The site on this NinX family phage protein posed a problem of mixed chemistry. Exposed hydrophobic side chains on a strand were ringed by arginines and glutamates, so a binder had to cover a greasy ridge while finding partners for the charges around it.

The target sequence was: MKVGELSGALLDYWVCKGEGLNVIVAMRENCGDTEPSCLEVNDRGVRILRHMPSTTWAEGGPIIDRVPFGIFERVDGEWAAGIYRPQAGMRDLCIAYQTGETLLIAAMRAYVASKFGDEVPDEE

The starting design, a 65-residue minibinder, was: GRVTERFVRELYEELRPLAKSKEQKEDLEAIFEKISERVRRPGDSFTKEEVRQEFFNLAFDVLLQ

The two are predicted to dock like this:
Amino acid sequence: MKVGELSGALLDYWVCKGEGLNVIVAMRENCGDTEPSCLEVNDRGVRILRHMPSTTWAEGGPIIDRVPFGIFERVDGEWAAGIYRPQAGMRDLCIAYQTGETLLIAAMRAYVASKFGDEVPDEE
Amino acid sequence: GRVTERFVRELYEELRPLAKSKEQKEDLEAIFEKISERVRRPGDSFTKEEVRQEFFNLAFDVLLQ
Repeated sequence: MKVGELSGALLDYWVCKGEGLNVIVAMRENCGDTEPSCLEVNDRGVRILRHMPSTTWAEGGPIIDRVPFGIFERVDGEWAAGIYRPQAGMRDLCIAYQTGETLLIAAMRAYVASKFGDEVPDEE
Repeated sequence: GRVTERFVRELYEELRPLAKSKEQKEDLEAIFEKISERVRRPGDSFTKEEVRQEFFNLAFDVLLQ
């Protein structure tokens, strides 16, 4: 699956994988959910925290603050986010560039791409 | 109103007596600690209702299993 197509719980899942968390994507049986959630699990598979970094600033903002984003811009009515790393010489290397409907989505897609490349495995 | 660790502890103490097994007690405590850590972070914008709903969703999954 292309990282630029990730949204919702699947995007959140790959962000959390990039953070080194043990996460699953599941519908919550007891909550009447209409959409899947990204859920951190412990060693017994017990769901101990829901993660929504692509839609919740309190969760995604710390990632944006820590990761070396070099650019945020509006492109054709969407947001774009780029991550750059310094390299020997004068020019930074663009290692990921992604778009999204919100800045948070674009930033989280760029973060995922910086960790895993432009494509990730299809997971269910 | 801003969510505090005290508010999260009050939710935890409400549910703690319902945990019957060692595993349920450990899992409920893990949920409490994760949510407490989350609300401790600078720039937190969670409402009390959001925190209550999420805590209860996670906790009841543990307690009803």

Every structure and every effect on binding described here came from computational prediction, and none was measured.

In the starting model, the binder's Ile31, Lys34 and Leu58 covered the ridge formed by the target's Ile48 and Leu49. From helix 2, Glu26 and Asp27 paired with target Arg44, Lys34 with target Glu40, and Arg38 with target Glu59. From helix 3, Glu54 bridged target Arg28 and Arg50. Each mutant was compared with the best design up to that point, its parent sequence.

## Mutant 1: positions 27 and 57

Once Asp27→Tyr and Asn57→His were introduced, the binder was predicted to bind far more loosely. In the parent, Asp27 on helix 2 formed a salt bridge with target Arg44, hydrogen-bonded to Asn42 and lay against Val46, while Asn57 on helix 3 rested on target Cys31. The mutant could not be placed reliably on the target. Trading a well-paired carboxylate for a bulky neutral ring was a plausible cause, though the histidine may have contributed.

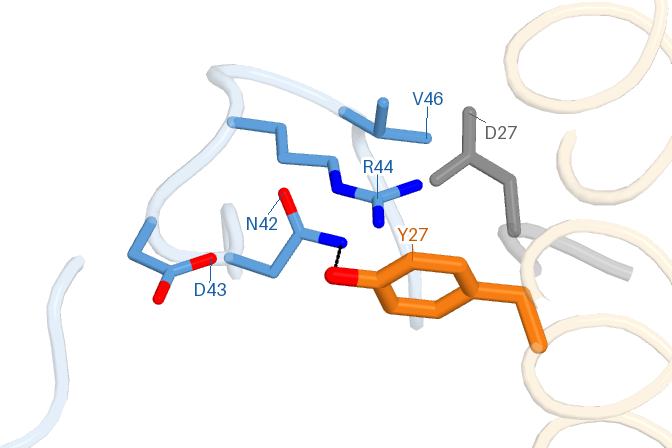
Asp27→Tyr beside target Asn42, Arg44 and Val46, with the old side chain in gray, the new one in orange and target residues in blue. The close-ups each come from a single predicted structure, whose polar contacts are dashed; a bond that most other predictions lack is treated as absent in the text.

## Mutant 2: positions 27, 54 and 58

With Asp27→Leu, Glu54→Trp and Leu58→Ile together, the modeled interaction was severely undermined, and no credible complex emerged. The first two mutations removed the acids serving target Arg44, Arg28 and Arg50. The third reshaped a helix 3 side chain that had lain across target Arg47, Ile48 and Leu49. Any of them could have been responsible.

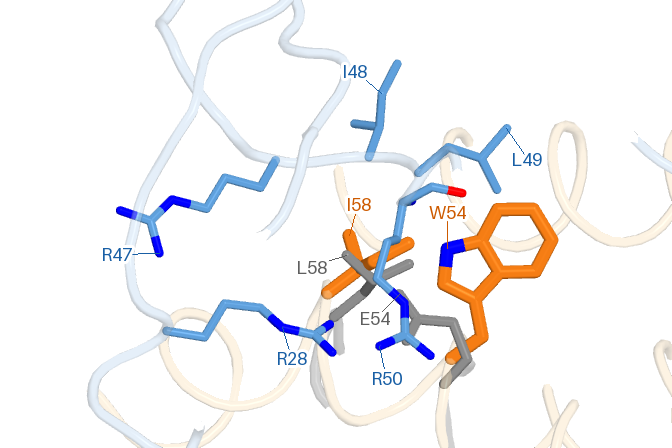
Leu58→Ile and Glu54→Trp near target Arg28, Ile48, Leu49 and Arg50, with the mutant laid onto the parent's pose.

## Mutant 3: position 54

The Glu54→Asp mutant's predicted affinity was essentially maintained. The shorter acid kept the salt bridge to target Arg50, but lost the one to Arg28 and the packing against Arg50. Elsewhere, binder Asn57 settled against target Arg28, while binder Asp27 lost its hydrogen bond to Asn42. Retaining the charge seemed sufficient, but with no advantage the parent stayed.

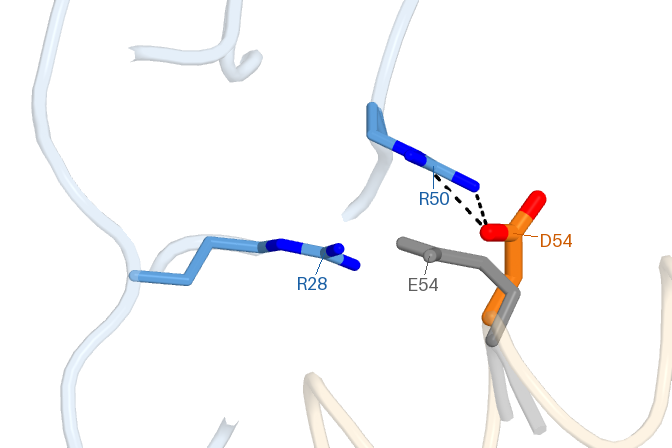
Glu54→Asp with target Arg28 and Arg50.

## Mutant 4: positions 58, 62 and 64

Modeling suggested that Leu58→Phe, Val62→Ile and Leu64→Phe greatly loosened binding relative to the parent. Along helix 3, Leu58 had sat on the ridge, Val62 had grazed target Val46, and Leu64 had made no consistent contact. All three side chains grew, so crowding was conceivable, but there was no dependable binding mode in which to check.

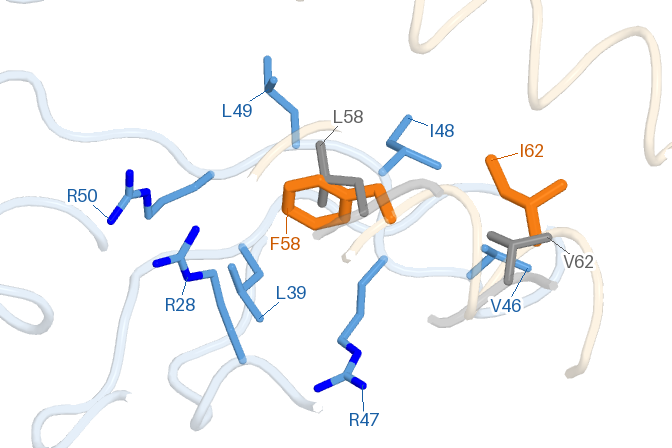
Leu58→Phe and Val62→Ile beside target Val46, Arg47, Ile48 and Leu49.

## Mutant 5: position 31

After Ile31→Val, the binder was predicted to bind more loosely. Valine still packed from helix 2 onto target Ile48, as isoleucine had. Having one carbon fewer, it presumably covered that hydrophobic surface less completely.

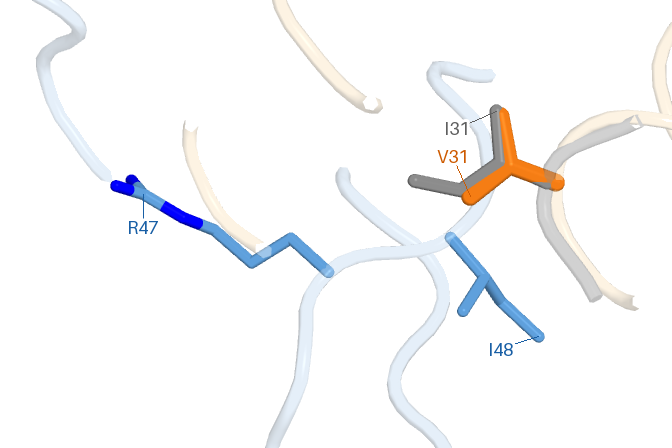
Ile31→Val next to target Arg47 and Ile48.

## Mutant 6: position 58

Once Leu58→Ile was made on its own, predicted binding became far weaker, and the binder's position was left uncertain. Isoleucine matches leucine in size, but branches closer to the backbone and is less comfortable in a helix. I inferred that the fit over target Arg47, Ile48 and Leu49 depended on shape as well as hydrophobicity. This change alone could also have accounted for mutant 2.

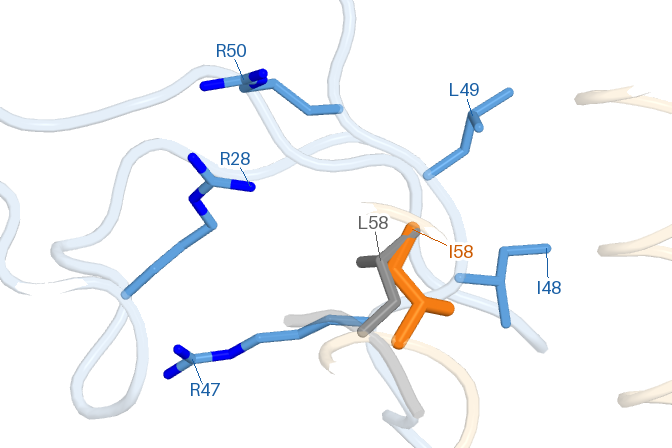
Leu58→Ile beside target Arg47, Ile48 and Leu49.

## Mutant 7: position 62

Due to Val62→Met, the computed interaction was badly undermined, leaving no trustworthy complex. The valine's glancing contact with target Val46 did not explain so large an effect. There may have been little room for anything bigger, which would also fit the isoleucine in mutant 4.

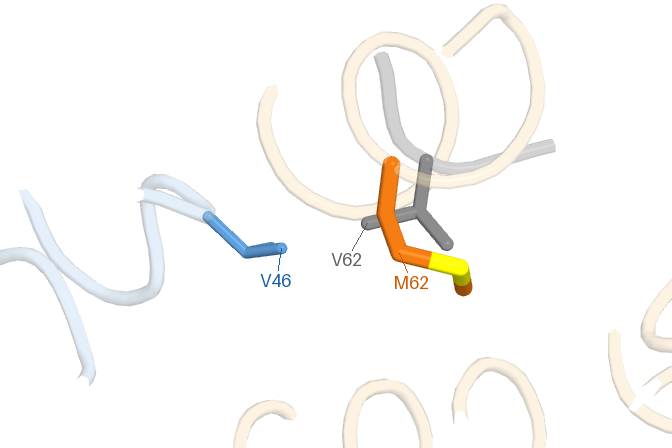
Val62→Met near target Val46.

## Mutant 8: position 30

The Ala30→Gln mutant's predicted affinity increased. From helix 2, alanine had only just reached target Ile48. Glutamine packed against it and hydrogen-bonded to target Asn42, a suitable arrangement where the ridge met polar surroundings. Although binder Phe46 lost contact with target Thr56, this mutant became the parent sequence.

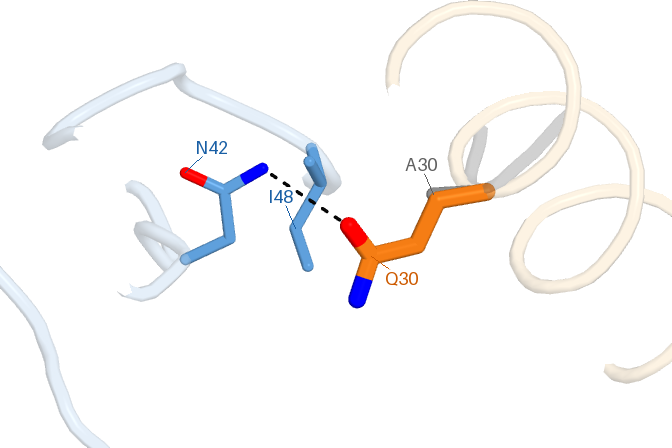
Ala30→Gln with target Asn42 and Ile48.

## Mutant 9: positions 18, 35 and 60

The model suggested that Leu18→Phe, Ile35→Thr and Phe60→Met tightened binding. Positions 18 and 60, on helices 1 and 3, had no persistent target contact before or after, and position 35 on helix 2 still only brushed target Leu49. The differences lay elsewhere: binder Asn57 gained a hydrogen bond to the backbone of target Glu29, binder Phe46 returned to Thr56, and binder Asp44 eased off Ala58. A subtle repacking of the helices might have been behind this, but no single mutation could be credited. All three were carried forward.

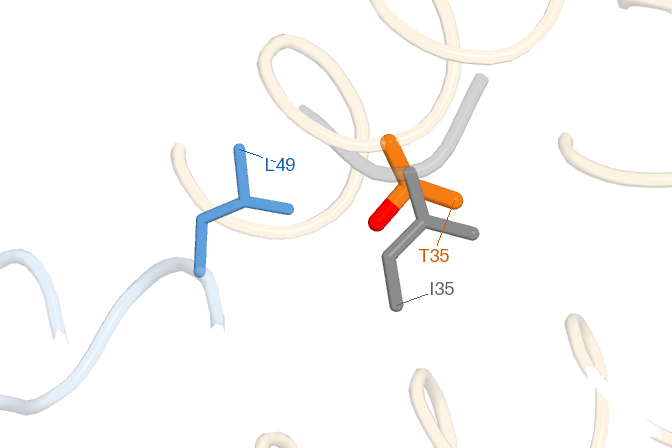
Ile35→Thr near target Leu49.

## Mutant 10: position 31

After Ile31→Met, the binder was expected to bind more loosely. Methionine still lay on target Ile48, but the neighboring binder Gln30 no longer did, and added packing by binder Lys34 and Glu54 did not make up the difference. Since both a shorter and a longer, more flexible side chain fared worse, isoleucine's shape appeared to suit this spot.

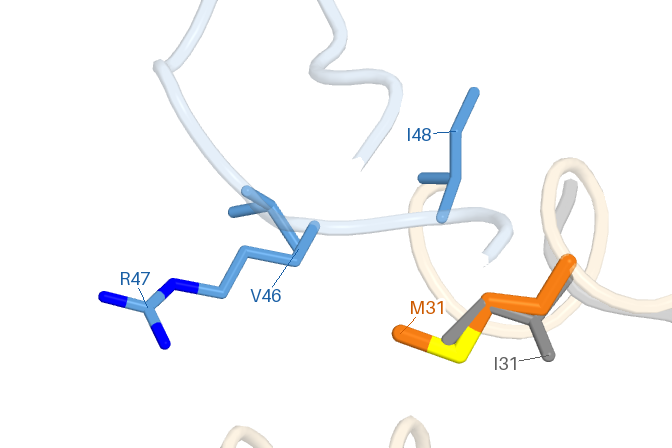
Ile31→Met beside target Val46, Arg47 and Ile48.

## Mutant 11: positions 41 and 44

Once Arg41→Leu and Asp44→Phe were placed in the loop between helices 2 and 3, the binder was predicted to bind more tightly. Both charged residues had merely skimmed the target around Ala58. Leu41 now packed on that alanine, while Phe44 touched it only lightly. Binder Phe46 moved from target Thr56 and Ala58 to Met52, and binder Arg38 gained a hydrogen bond to target His51. A nonpolar neighbor probably suited the alanine's methyl group better, though the two mutations were never separated. Both entered the parent sequence.

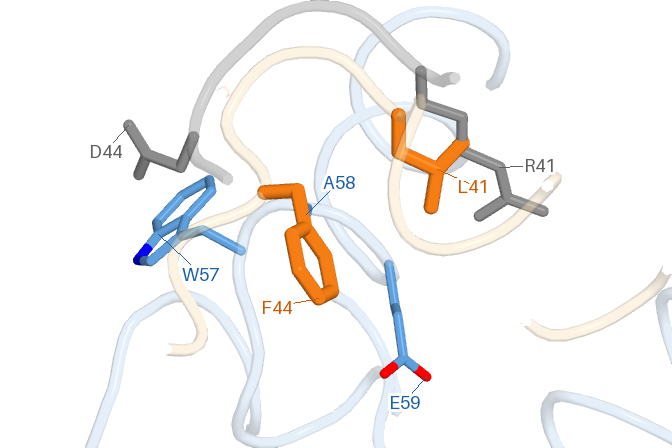
Arg41→Leu and Asp44→Phe near target Trp57, Ala58 and Glu59.

## Mutant 12: positions 18 and 42

With Phe18→Leu and Pro42→Phe, the modeled interaction was undermined. Position 18, back to its original leucine, remained out of steady contact. In the loop, proline had only grazed target Ala58, whereas phenylalanine packed on both Ala58 and Pro62. However, binder Leu41 lost its hold on Ala58, and binder Phe46 slid from Met52 back to Thr56 and Ala58. The new ring may have disrupted a better loop arrangement, or the reversion may have cost internal packing.

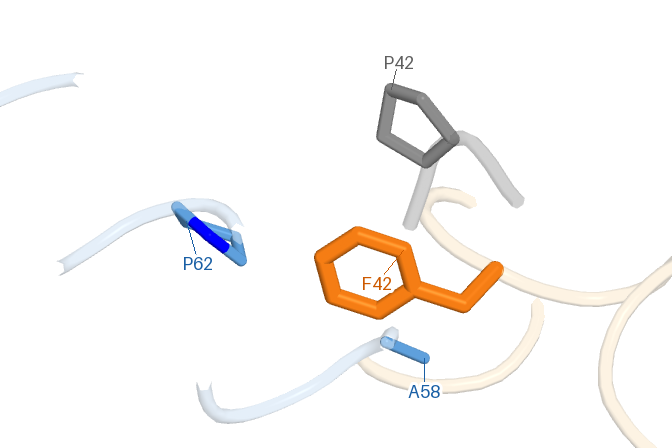
Pro42→Phe beside target Ala58 and Pro62, with the parent laid onto the mutant's pose.

## Mutant 13: positions 34, 58 and 64

For the mutant carrying Lys34→Asn, Leu58→Phe and Leu64→Val, predicted affinity decreased. Asn34 stayed on target Leu49 and hydrogen-bonded to the backbone of Ile48, but gave up lysine's salt bridge to Glu40 and its packing on Ile48. Phe58 kept leucine's contacts and also reached target Leu39 and Arg50, while Val64 lost a faint contact with target Asn30. Unlike in mutant 4, phenylalanine was accommodated at position 58, yet its wider footprint came with no net gain. The lost salt bridge was one plausible reason.

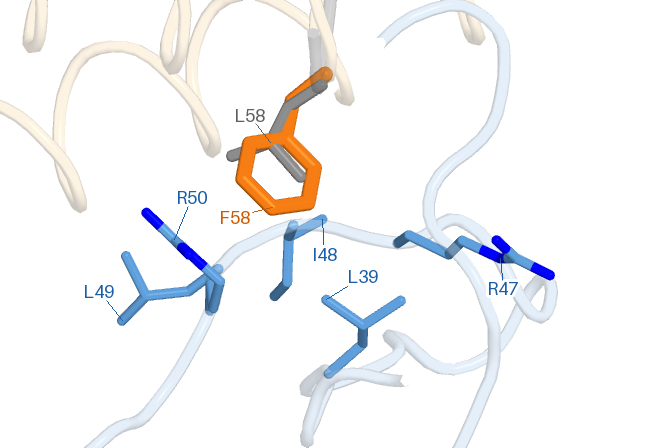
Leu58→Phe among target Leu39, Arg47, Ile48, Leu49 and Arg50.

## Mutant 14: position 23

The modeled complex suggested that Glu23→Ile loosened binding greatly. Glutamate, on helix 2, had lain against target Arg44, whereas isoleucine left it and scarcely reached Val46. Helix 3 was affected too: binder Asn57 lost target Arg28 and Glu29, and binder Leu58 lost Arg47, although binder Asp61 gained a salt bridge to that arginine. Glu23 had formed no salt bridge itself, but its charge and flexible chain may have helped seat the binder beside Arg44.

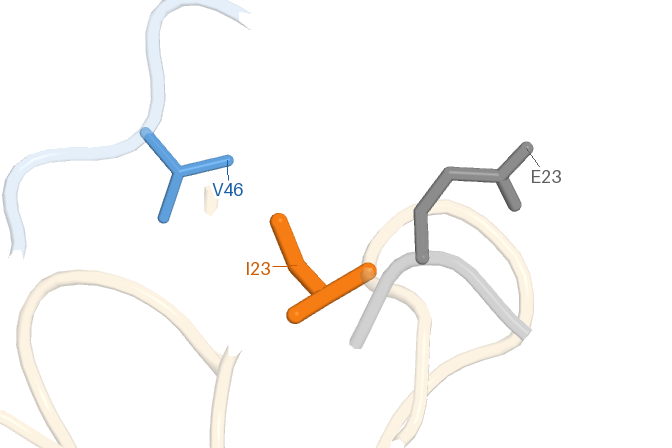
Glu23→Ile near target Val46, with the parent laid onto the mutant's pose.

## Mutant 15: position 30

After Gln30→Leu, the binder was expected to bind about as before. Leucine kept the packing on target Ile48 but could not hydrogen-bond to Asn42, and binder Glu26 lost its salt bridge to target Arg44. This implied that covering Ile48 was the main benefit of replacing alanine, or that leucine's greater hydrophobicity offset the polar losses. Glutamine was retained.

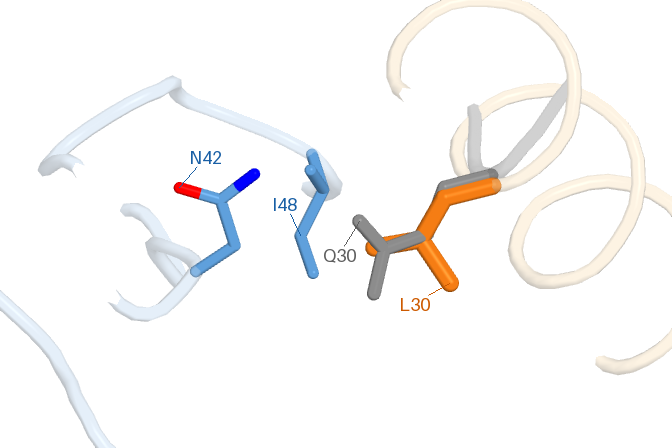
Gln30→Leu with target Asn42 and Ile48.

## Mutant 16: position 54

When Glu54→Asp was tried in the current parent, predicted binding was again about unchanged. This time aspartate kept the salt bridges to both target Arg28 and Arg50, whose long, flexible side chains could presumably adjust to either acid. Glutamate stayed.

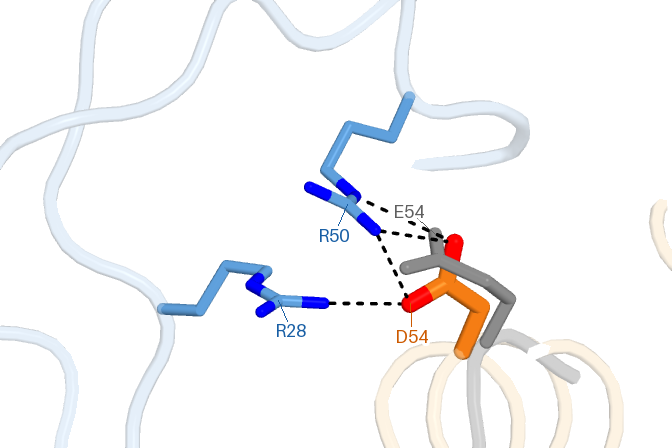
Glu54→Asp in the later parent, with target Arg28 and Arg50.

## What the predictions favored

The best design overall was mutant 11, which carried Leu18→Phe, Ala30→Gln, Ile35→Thr, Arg41→Leu, Asp44→Phe and Phe60→Met. It was predicted to bind far better than the starting design, with a confidently modeled interface.

Its sequence was: GRVTERFVRELYEELRPFAKSKEQKEDLEQIFEKTSERVRLPGFSFTKEEVRQEFFNLAMDVLLQ

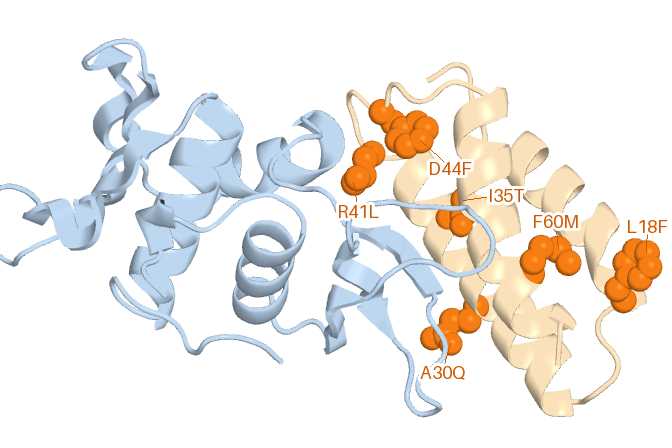
The final complex, with the target in pale blue, the binder in pale orange and side chains that differ from the start as orange spheres.

The predictions favored a closely fitted cover for target Ile48 and Leu49: isoleucine at binder position 31, leucine at 58, and a side chain at 30 long enough to reach Ile48, whether glutamine or leucine. Around it they favored complementary charge, with binder Glu23, Glu26 and Asp27 near target Arg44, either acid at 54 for target Arg28 and Arg50, and binder Lys34 and Arg38 facing target Glu40 and Glu59. Binder Asn57 and Asp61 added hydrogen bonds to the target's Glu29 backbone and Asn30. In the binder's loop, the preferred arrangement had nonpolar residues at 41 and 44, with Leu41 on target Ala58 and Phe46 on target Met52.

The changes to avoid, by the same predictions, were reshaping positions 31 or 58, enlarging Val62, and making Glu23 hydrophobic. Removing the charge at 27, 34 or 54 and putting a ring at 42 also looked unfavorable, although those changes were tested only alongside other mutations.